Side-chain substitutions in a nanobody against a Pleomorphomonadaceae cytoplasmic protein

The target is a cytoplasmic protein from Pleomorphomonadaceae, with the sequence: MRLAFALLALSCSTVMAAAGEIPACDDASVLSTLSSRQAWAEAHTWKDGVTIAALDRVGERRLVTEGFSSIDRRYCAARAELTASRPTALYYVVSANEGFAGYGWNVEFCLSGHDPYYVYGNDCQVLK

The starting nanobody, numbered sequentially rather than by an antibody scheme, is: QLQLVESGGGLVQAGGSLRLSCTASGRTNNMGWFRQGPGKEREFVALINFKGDITYYADSVKGRFTISRDNAKNTLYLQMNSLKSEDTAVYYCAAQSVNSRSGSFYDYWGKGTRVTVSS

Modelled complex:
């Protein structure tokens, strides 16, 4: 005979970022997203063994604001240690993900020397 | 799958102007124009970010070409002025997906529109 225990339901509080607020350059979710997206791009597109093994020297290069107190974009840089290639600069921009329900921010990134299709101009220029 | 359809190509005399359009079947992130001349490799022409406030041009077209977009219509434009015979090419529209899951890669490409610049 098994006794059923009534467990108290834990309220799952979803903490939403304030309107117009975006993560810092060193935010753990941002850095994890960069690594995961590069790993996906390697597996499905590049297939040249290049993934992000480590990120360091993370810093903010500049901000773009909208209005008095709203941050629209945060321009970031880091040093990326790569598998199967020498370390290089990683440029990334954290932005508000306007017009897409369910997402508070987005990140775009470019590894210097790894943008042969000029998605981000010559040598990641538009993310600098 | 998102579709890109270029239009506006044709024959134009040197010094003339032409406007290319590219209609996307859905929303995109960064977009760009590429071109491939006879016997040449595909080369970058211009890019524009989603917001439309950041553009970047190949040196060969700076000051003559203008990239723009209308996100309400999912349409990318290339205004080509002061055309030269060297601008003769098939012009391709390219787009990055909204979520940028592929990173530094254009996920979608159009079939191209031909531009011929006669002297």
């Amino acid at each position: 005979m098994r006794l059923a225990f009534a467990l108290l339901a834990l309220s799952c509080s979803t903490v939403m970022a304030a309107a117009g607020e975006i993560p810092a350059c060193d935010d753990a979710s941002v850095l994890s997203t960069l690594s995961s997206r590069q790993a996906w791009a390697e597996a499905h597109t590049w297939k040249d063994g290049v993934t992000i093994a480590a990120l360091d020297r993370v810093g903010e290069r500049r901000l773009v604001t909208e209005g008095f107190s709203s941050i629209d974009r945060r321009y970031c840089a880091a040093r990326a240690e790569l598998t199967a290639s020498r370390p290089t600069a990683l440029y990334y921009v954290v932005s508000a993900n306007e017009g897409f329900a369910g997402y508070g921010w987005n990140v775009e990134f470019c590894l210097s020397g790894h943008d042969p299709y000029y998605v981000y101009g010559n040598d990641c220029q538009v993310l600098k | 799958q998102l579709q890109l359809v270029e239009s506006g190509g044709g024959l134009v005399q040197a010094g003339g102007s032409l406007r290319l359009s590219c209609t996307a079947s859905g929303r995109t992130n960064n977009m760009g124009w590429f071109r491939q001349g006879p016997g040449k490799e595909r080369e970058f022409v211009a890019l524009i970010n989603f917001k439309g406030d950041i553009t970047y041009y190949a040196d060969s077209v700076k000051g003559r070409f203008t990239i723009s977009r209308d996100n309400a219509k999912n349409t990318l434009y290339l205004q080509m002025n002061s055309l030269k015979s060297e601008d003769t090419a098939v012009y391709y529209c390219a787009a990055q997906s909204v979520n940028s899951r592929s990173g530094s890669f254009y996920d979608y490409w159009g079939k191209g529109t031909r531009v011929t610049v006669s002297s």

Every structure and binding outcome below is a prediction drawn from a modeled interface, and none is measured.

When the binder mutations Leu47 to Gly, Tyr56 to Val and Tyr106 to Val are modeled, the complex is greatly destabilized. In the starting design, which remains the incumbent, Leu47 rests against target Tyr120 and Val126, Tyr56 covers target Gly121, Asn122, Gln125 and Val126, and Tyr106 meets target Tyr117 to Val119. The variant cannot be placed reliably, but shrinking all three side chains probably removes much of this packing.

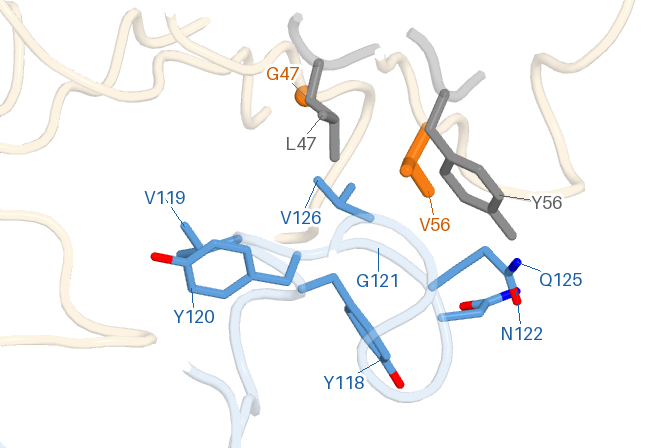
Tyr56 to Val and Leu47 to Gly near target Tyr120, Asn122 and Val126, with old side chains gray, new ones orange and target residues blue. Throughout, dashed lines are the polar contacts of just the one model drawn; the discussion ignores those that don't recur across predictions.

Carrying Asn99 to Pro and Ser104 to Lys, the nanobody is predicted to be a much weaker binder than the incumbent. Asn99 makes a backbone hydrogen bond with target Arg37, and Ser104 fits against target Asp115 and Tyr120. No dependable complex emerges. Proline may distort the loop, or lysine may be too long for the space serine occupies.

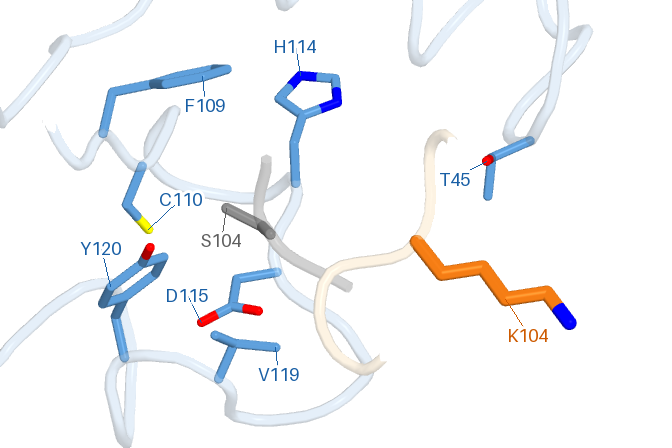
Ser104 to Lys, laid onto the incumbent's pose, near target Asp115 and Tyr120.

With Ser100 to Gly and Phe105 to Leu, predicted affinity sinks below the incumbent's. Ser100 only grazes the target, whereas Phe105 lies against target Thr45, Trp46 and Tyr117. The new geometry is uncertain, but leucine may fit this aromatic patch less well than a flat ring, and glycine may slacken the loop.

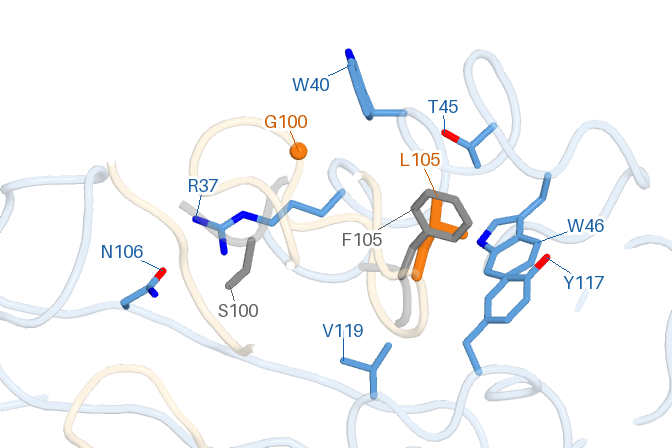
Phe105 to Leu and Ser100 to Gly, with target Arg37, Thr45, Trp46 and Tyr117.

The variant combining Ser100 to Gly, Arg101 to Pro and Phe105 to Met is compared with the incumbent, and its modeled binding is judged worse. Arg101 has only marginal contact with target Arg37 and Trp40. With no trustworthy pose to inspect, an altered loop backbone and the loss of the Phe105 ring are both plausible causes.

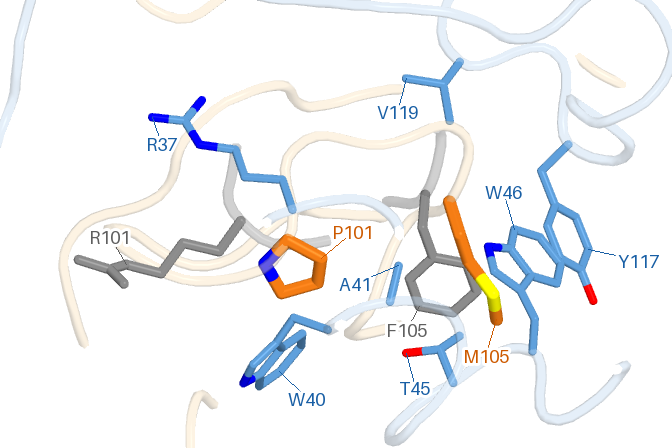
Phe105 to Met and Arg101 to Pro, with target Arg37, Trp40, Trp46 and Tyr117.

Grafting Arg101 to Trp and Phe105 to Gln onto the incumbent is expected to loosen its grip severely. The variant's contacts are unresolved. Glutamine would bring a polar amide to target Trp46 and Tyr117, which may suit them even less than leucine or methionine, although the bulky tryptophan could share responsibility.

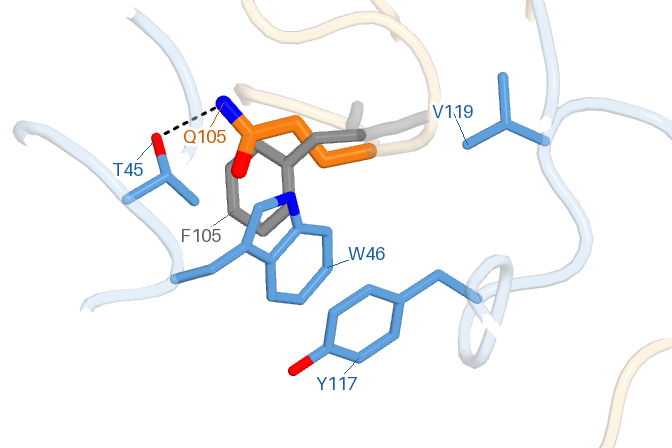
Phe105 to Gln beside target Thr45, Trp46 and Tyr117.

When Asn49 to Tyr, Tyr56 to Phe and Arg101 to Glu are modeled, the complex is strongly destabilized. Asn49 sits just within reach of target Arg73, where tyrosine may lack room. Binder position 56 loses only a hydroxyl, while position 101 reverses its charge. No clear binding mode is found, and these effects cannot be separated.

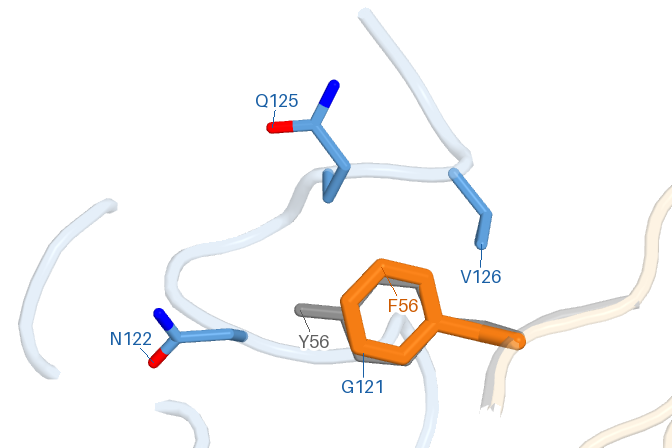
Tyr56 to Phe, laid onto the incumbent's pose, near target Gly121, Asn122, Gln125 and Val126.

Carrying Asn30 to Arg and Gln96 to Leu, the nanobody is predicted to be a stronger binder than the incumbent. Where Asn30 makes only glancing contact, Arg30 forms a salt bridge with target Glu108, hydrogen bonds to the backbone of target Val119, and lies along target Val119 and Tyr120. Leu96 gives up glutamine's hydrogen bond to target Tyr120, which gains a backbone hydrogen bond with binder Gly103 instead. Binder Asn29 loses its bond to target Glu108, and Leu47 its packing on target Val126. Arginine's reach plausibly outweighs these losses, and both mutations are carried forward.

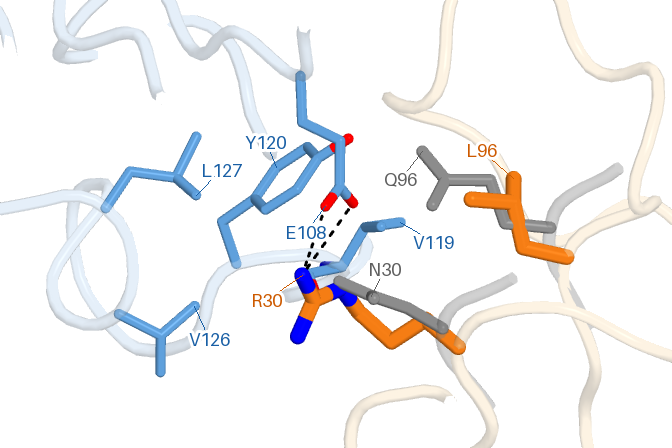
Asn30 to Arg and Gln96 to Leu, with target Glu108, Val119 and Tyr120.

With Arg27 to Phe, Phe50 to Val and Tyr106 to Arg, computed affinity falls far below that of the new incumbent. Arg27 and Phe50 both touch target Phe100, and Tyr106 rests on target Tyr117 and Val119. The variant has no settled placement, but trading that tyrosine for a flexible cation and shortening residue 50 probably sacrifices nonpolar contact.

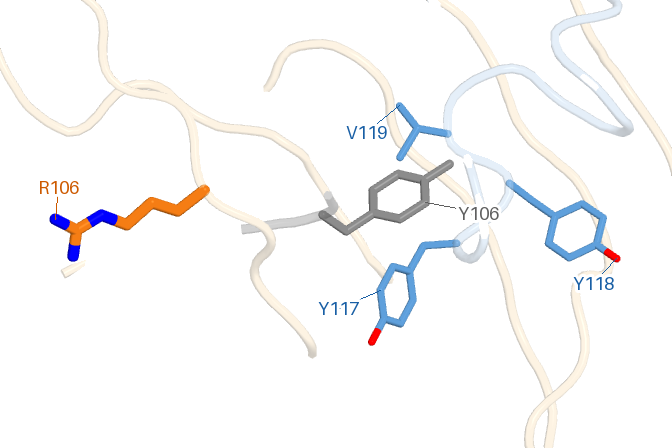
Tyr106 to Arg, laid onto the incumbent's pose, beside target Tyr117, Tyr118 and Val119.

Set against the incumbent, the variant with Arg30 to Trp, Phe50 to Val and Arg101 to Tyr is judged far worse in predicted binding. Tryptophan cannot reproduce the salt bridge to target Glu108, and the other mutations may disturb packing on target Phe100 and Trp40. The modeled arrangement is too uncertain to confirm either explanation.

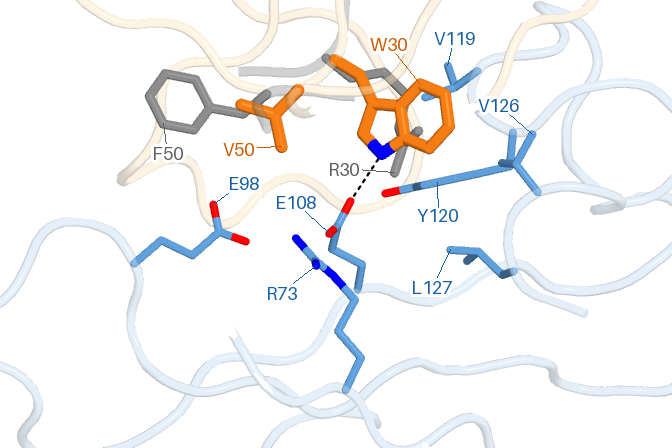
Arg30 to Trp and Phe50 to Val, with target Glu98, Glu108, Val119 and Tyr120.

Introducing Arg30 to Ile, Tyr56 to Thr and Val98 to Leu greatly loosens the incumbent's modeled grip. Isoleucine removes the charge facing target Glu108, and leucine adds bulk beside target Phe100. Although the new contacts are unknown, threonine seems too short to cover target Gly121, Asn122, Gln125 and Val126 as tyrosine does.

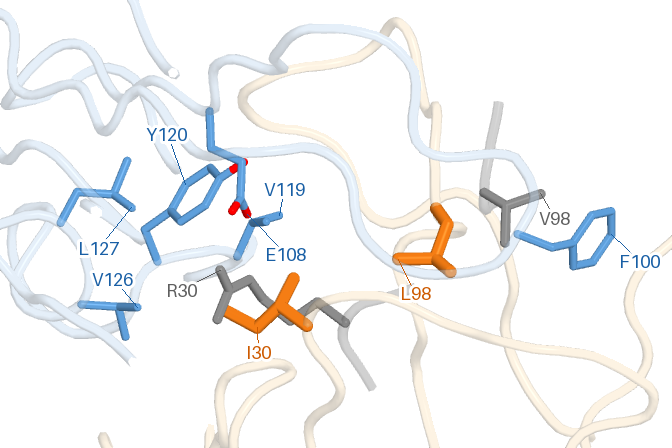
Arg30 to Ile and Val98 to Leu, with target Phe100, Glu108 and Val119.

When Arg30 to Asn, Lys51 to Trp and Ile54 to Ala are modeled, the complex is stabilized. Lys51 pairs with target Asp72 but also lies near the positive target Arg73. Trp51 instead packs against target Arg73 and Ser95, plausibly replacing repulsion with the favorable contact of an aromatic ring and an arginine. Ala54 no longer reaches target Arg73 but still touches target Val126, which binder Tyr56 releases. Asn30 keeps the bond to the backbone of target Val119, and as the salt bridge disappears, binder Asn29 regains target Glu108. Binder Arg27 and Leu47 add packing on target Glu98 and Val119, respectively. This variant becomes the incumbent.

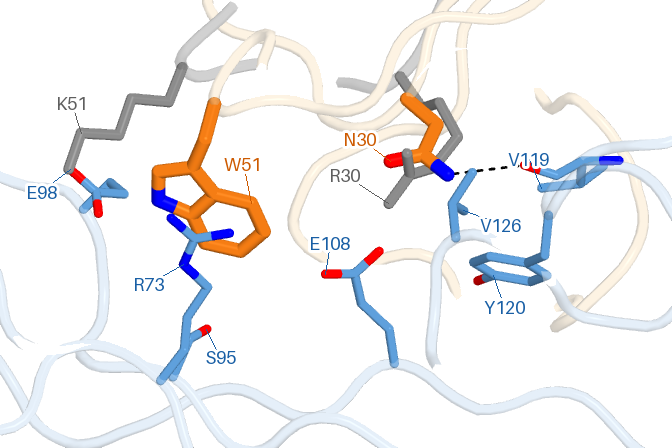
Arg30 to Asn and Lys51 to Trp, with target Arg73, Ser95, Glu108 and Val119.

Carrying Arg27 to Tyr, Phe50 to Lys and Trp51 to Glu, the nanobody is expected to bind more weakly than the incumbent. Lys50 forms a salt bridge with target Glu108, and Glu51 forms one with target Arg73. However, Glu51 also approaches the like-charged target Glu108, and the contacts of Arg27 and Phe50 with target Glu98 vanish. On a surface of mixed charge, new ion pairs apparently fail to repay the lost packing.

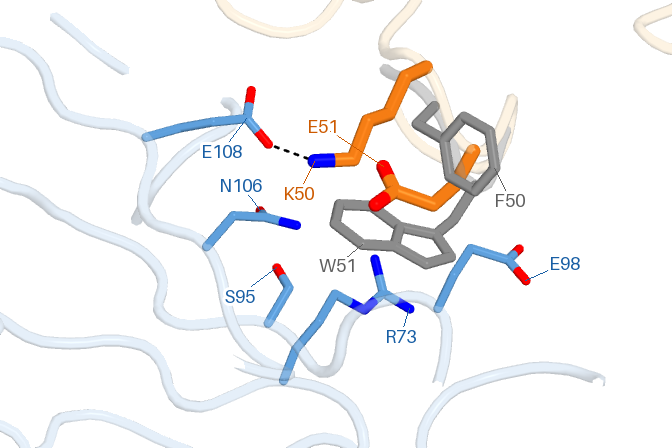
Trp51 to Glu and Phe50 to Lys, with target Arg73, Glu98 and Glu108.

With Arg27 to Tyr, Leu47 to Tyr and Val98 to Tyr, predicted affinity drops far below the incumbent's. Leu47 already lies against target Val119, Tyr120 and Val126, and Val98 has a backbone hydrogen bond with target Asn106. No convincing complex forms, perhaps because large rings crowd these sites, and Arg27's hold on target Glu98 may also be lost.

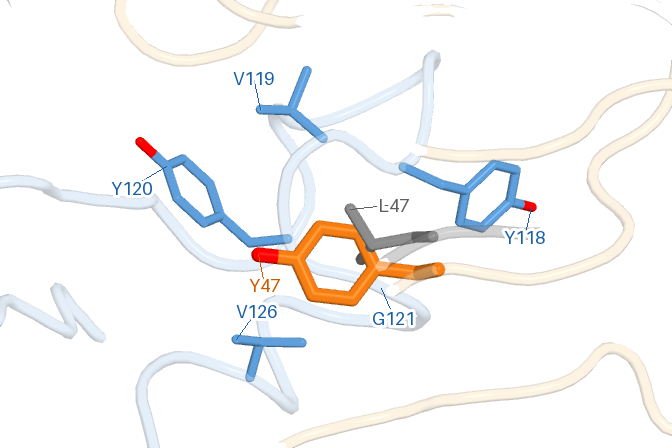
Leu47 to Tyr beside target Val119, Tyr120 and Val126.

The variant with Trp51 to Lys and Ala54 to Thr is weighed against the incumbent, and its computed binding is judged worse. Lys51 makes salt bridges with target Glu66, Asp72 and Glu98, Thr54 keeps contact with target Val126, and binder Ser104 gains a hydrogen bond to target Asp115. These seem not to offset the loss of tryptophan's packing and of the contacts that binder Arg27, Asn29 and Leu47 gained alongside it.

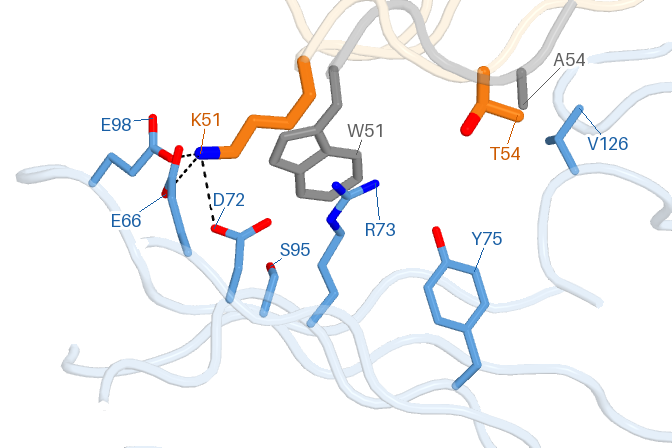
Trp51 to Lys and Ala54 to Thr, with target Glu66, Asp72, Arg73, Glu98 and Val126.

Grafting Asp53 to Arg and Arg101 to His onto the incumbent sharply weakens its predicted grip. Asp53 forms a salt bridge with target Arg73, so arginine would likely turn attraction into repulsion. Histidine may also forfeit Arg101's packing on target Trp40, though the variant gives no reliable structure in which to check.

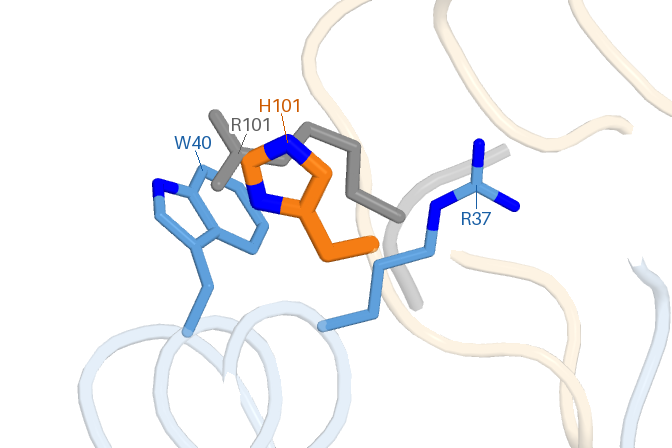
Arg101 to His beside target Arg37 and Trp40.

When Trp51 to Lys and Ala54 to Ile are modeled, the complex is heavily destabilized. Lys51 pairs with target Glu66 but sits near the like charge of target Arg73. Ile54 still meets target Val126, while binder Tyr56 loses contact with target Tyr118. This variant differs from the milder Lys51 and Thr54 variant only at position 54, suggesting that isoleucine is the poorer fit, at least alongside lysine.

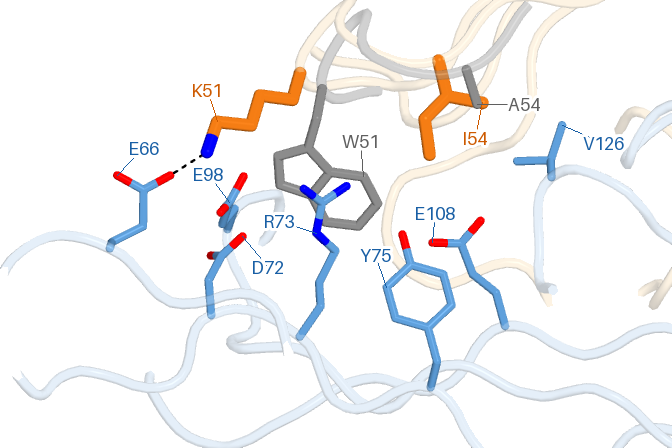
Trp51 to Lys and Ala54 to Ile, with target Glu66, Arg73 and Val126.

Carrying Arg27 to Asp, Asn30 to Ser and Phe50 to Leu, the nanobody is predicted to bind far more weakly than the incumbent. Asp27 leaves target Glu98, possibly repelled, and Leu50 only brushes it. Ser30 bonds to target Glu108 in place of the target Val119 backbone. Although Trp51 gains target Val93, binder Val98 loses its bond to target Asn106 and binder Tyr106 its contacts with target Tyr117 and Tyr118, suggesting a wider shift.

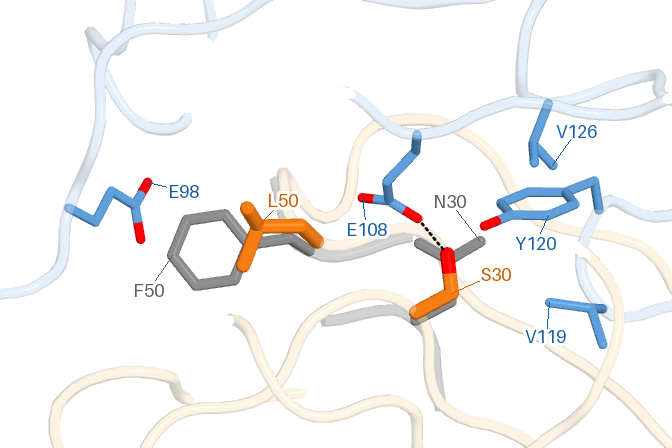
Asn30 to Ser and Phe50 to Leu, with target Glu98, Glu108 and Val119.

With Leu47 to Thr, Leu96 to Gln and Gly103 to Phe, predicted affinity rises above the incumbent's. Thr47 exchanges leucine's nonpolar contacts for a hydrogen bond to the backbone of target Val119, and Gln96 trades packing on that valine for its original bond to target Tyr120. Phe103 loses glycine's backbone bond to target Tyr120 but lays a ring against target Arg37, Glu108 and Phe109. Binder Asn30 settles onto target Val119 and Tyr120, and binder Ser102 bonds to target Thr45, while binder Arg27, Tyr56 and Val98 shed contacts with target Glu98, Tyr118 and Asn106, respectively. Added ring packing and better matched polar groups may both contribute, and all three mutations are kept.

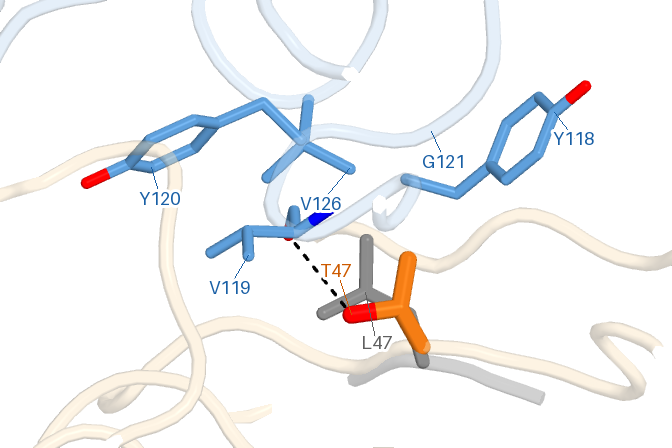
Leu47 to Thr beside target Val119, Tyr120 and Val126.

This variant is the best of the series and is predicted to bind far better than the start, from which it differs by Leu47 to Thr, Lys51 to Trp, Ile54 to Ala and Gly103 to Phe. Its sequence is: QLQLVESGGGLVQAGGSLRLSCTASGRTNNMGWFRQGPGKEREFVATINFWGDATYYADSVKGRFTISRDNAKNTLYLQMNSLKSEDTAVYYCAAQSVNSRSFSFYDYWGKGTRVTVSS

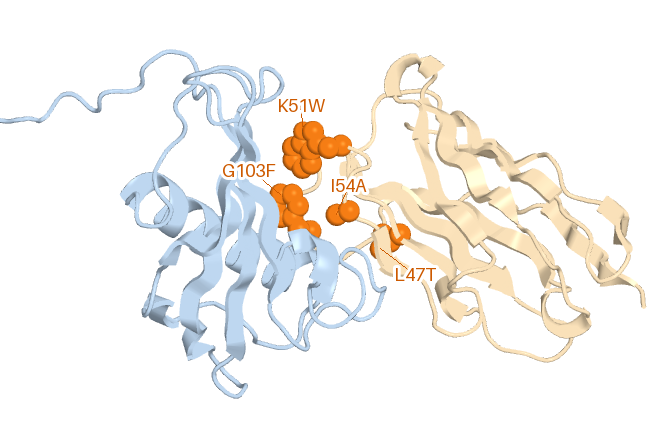
The whole final complex, with the target pale blue, the binder pale orange and side chains that differ from the start as orange spheres.

Because every variant combines mutations, the preferences of single positions are inferences. The predictions favor a binder that surrounds the target loop from Tyr117 to Asn122 with aromatic rings, supplied by Phe44, Tyr56, Phe105 and Tyr106, and that hydrogen bonds to it through the neutral polar residues Asn30, Thr47 and Gln96. Around target Arg73 they favor an aromatic side chain at binder position 51 and an acid at 53, with a small residue at 54 against target Val126. Near target Glu108 they favor asparagine at binder position 29 and a ring at 103. They disfavor variants that strip the rings from binder positions 50, 56, 105 or 106, put glycine or tyrosine at 47, introduce proline at 99 or 101, reverse the charge at 53, or exchange Trp51 for a charged residue, even when new salt bridges result.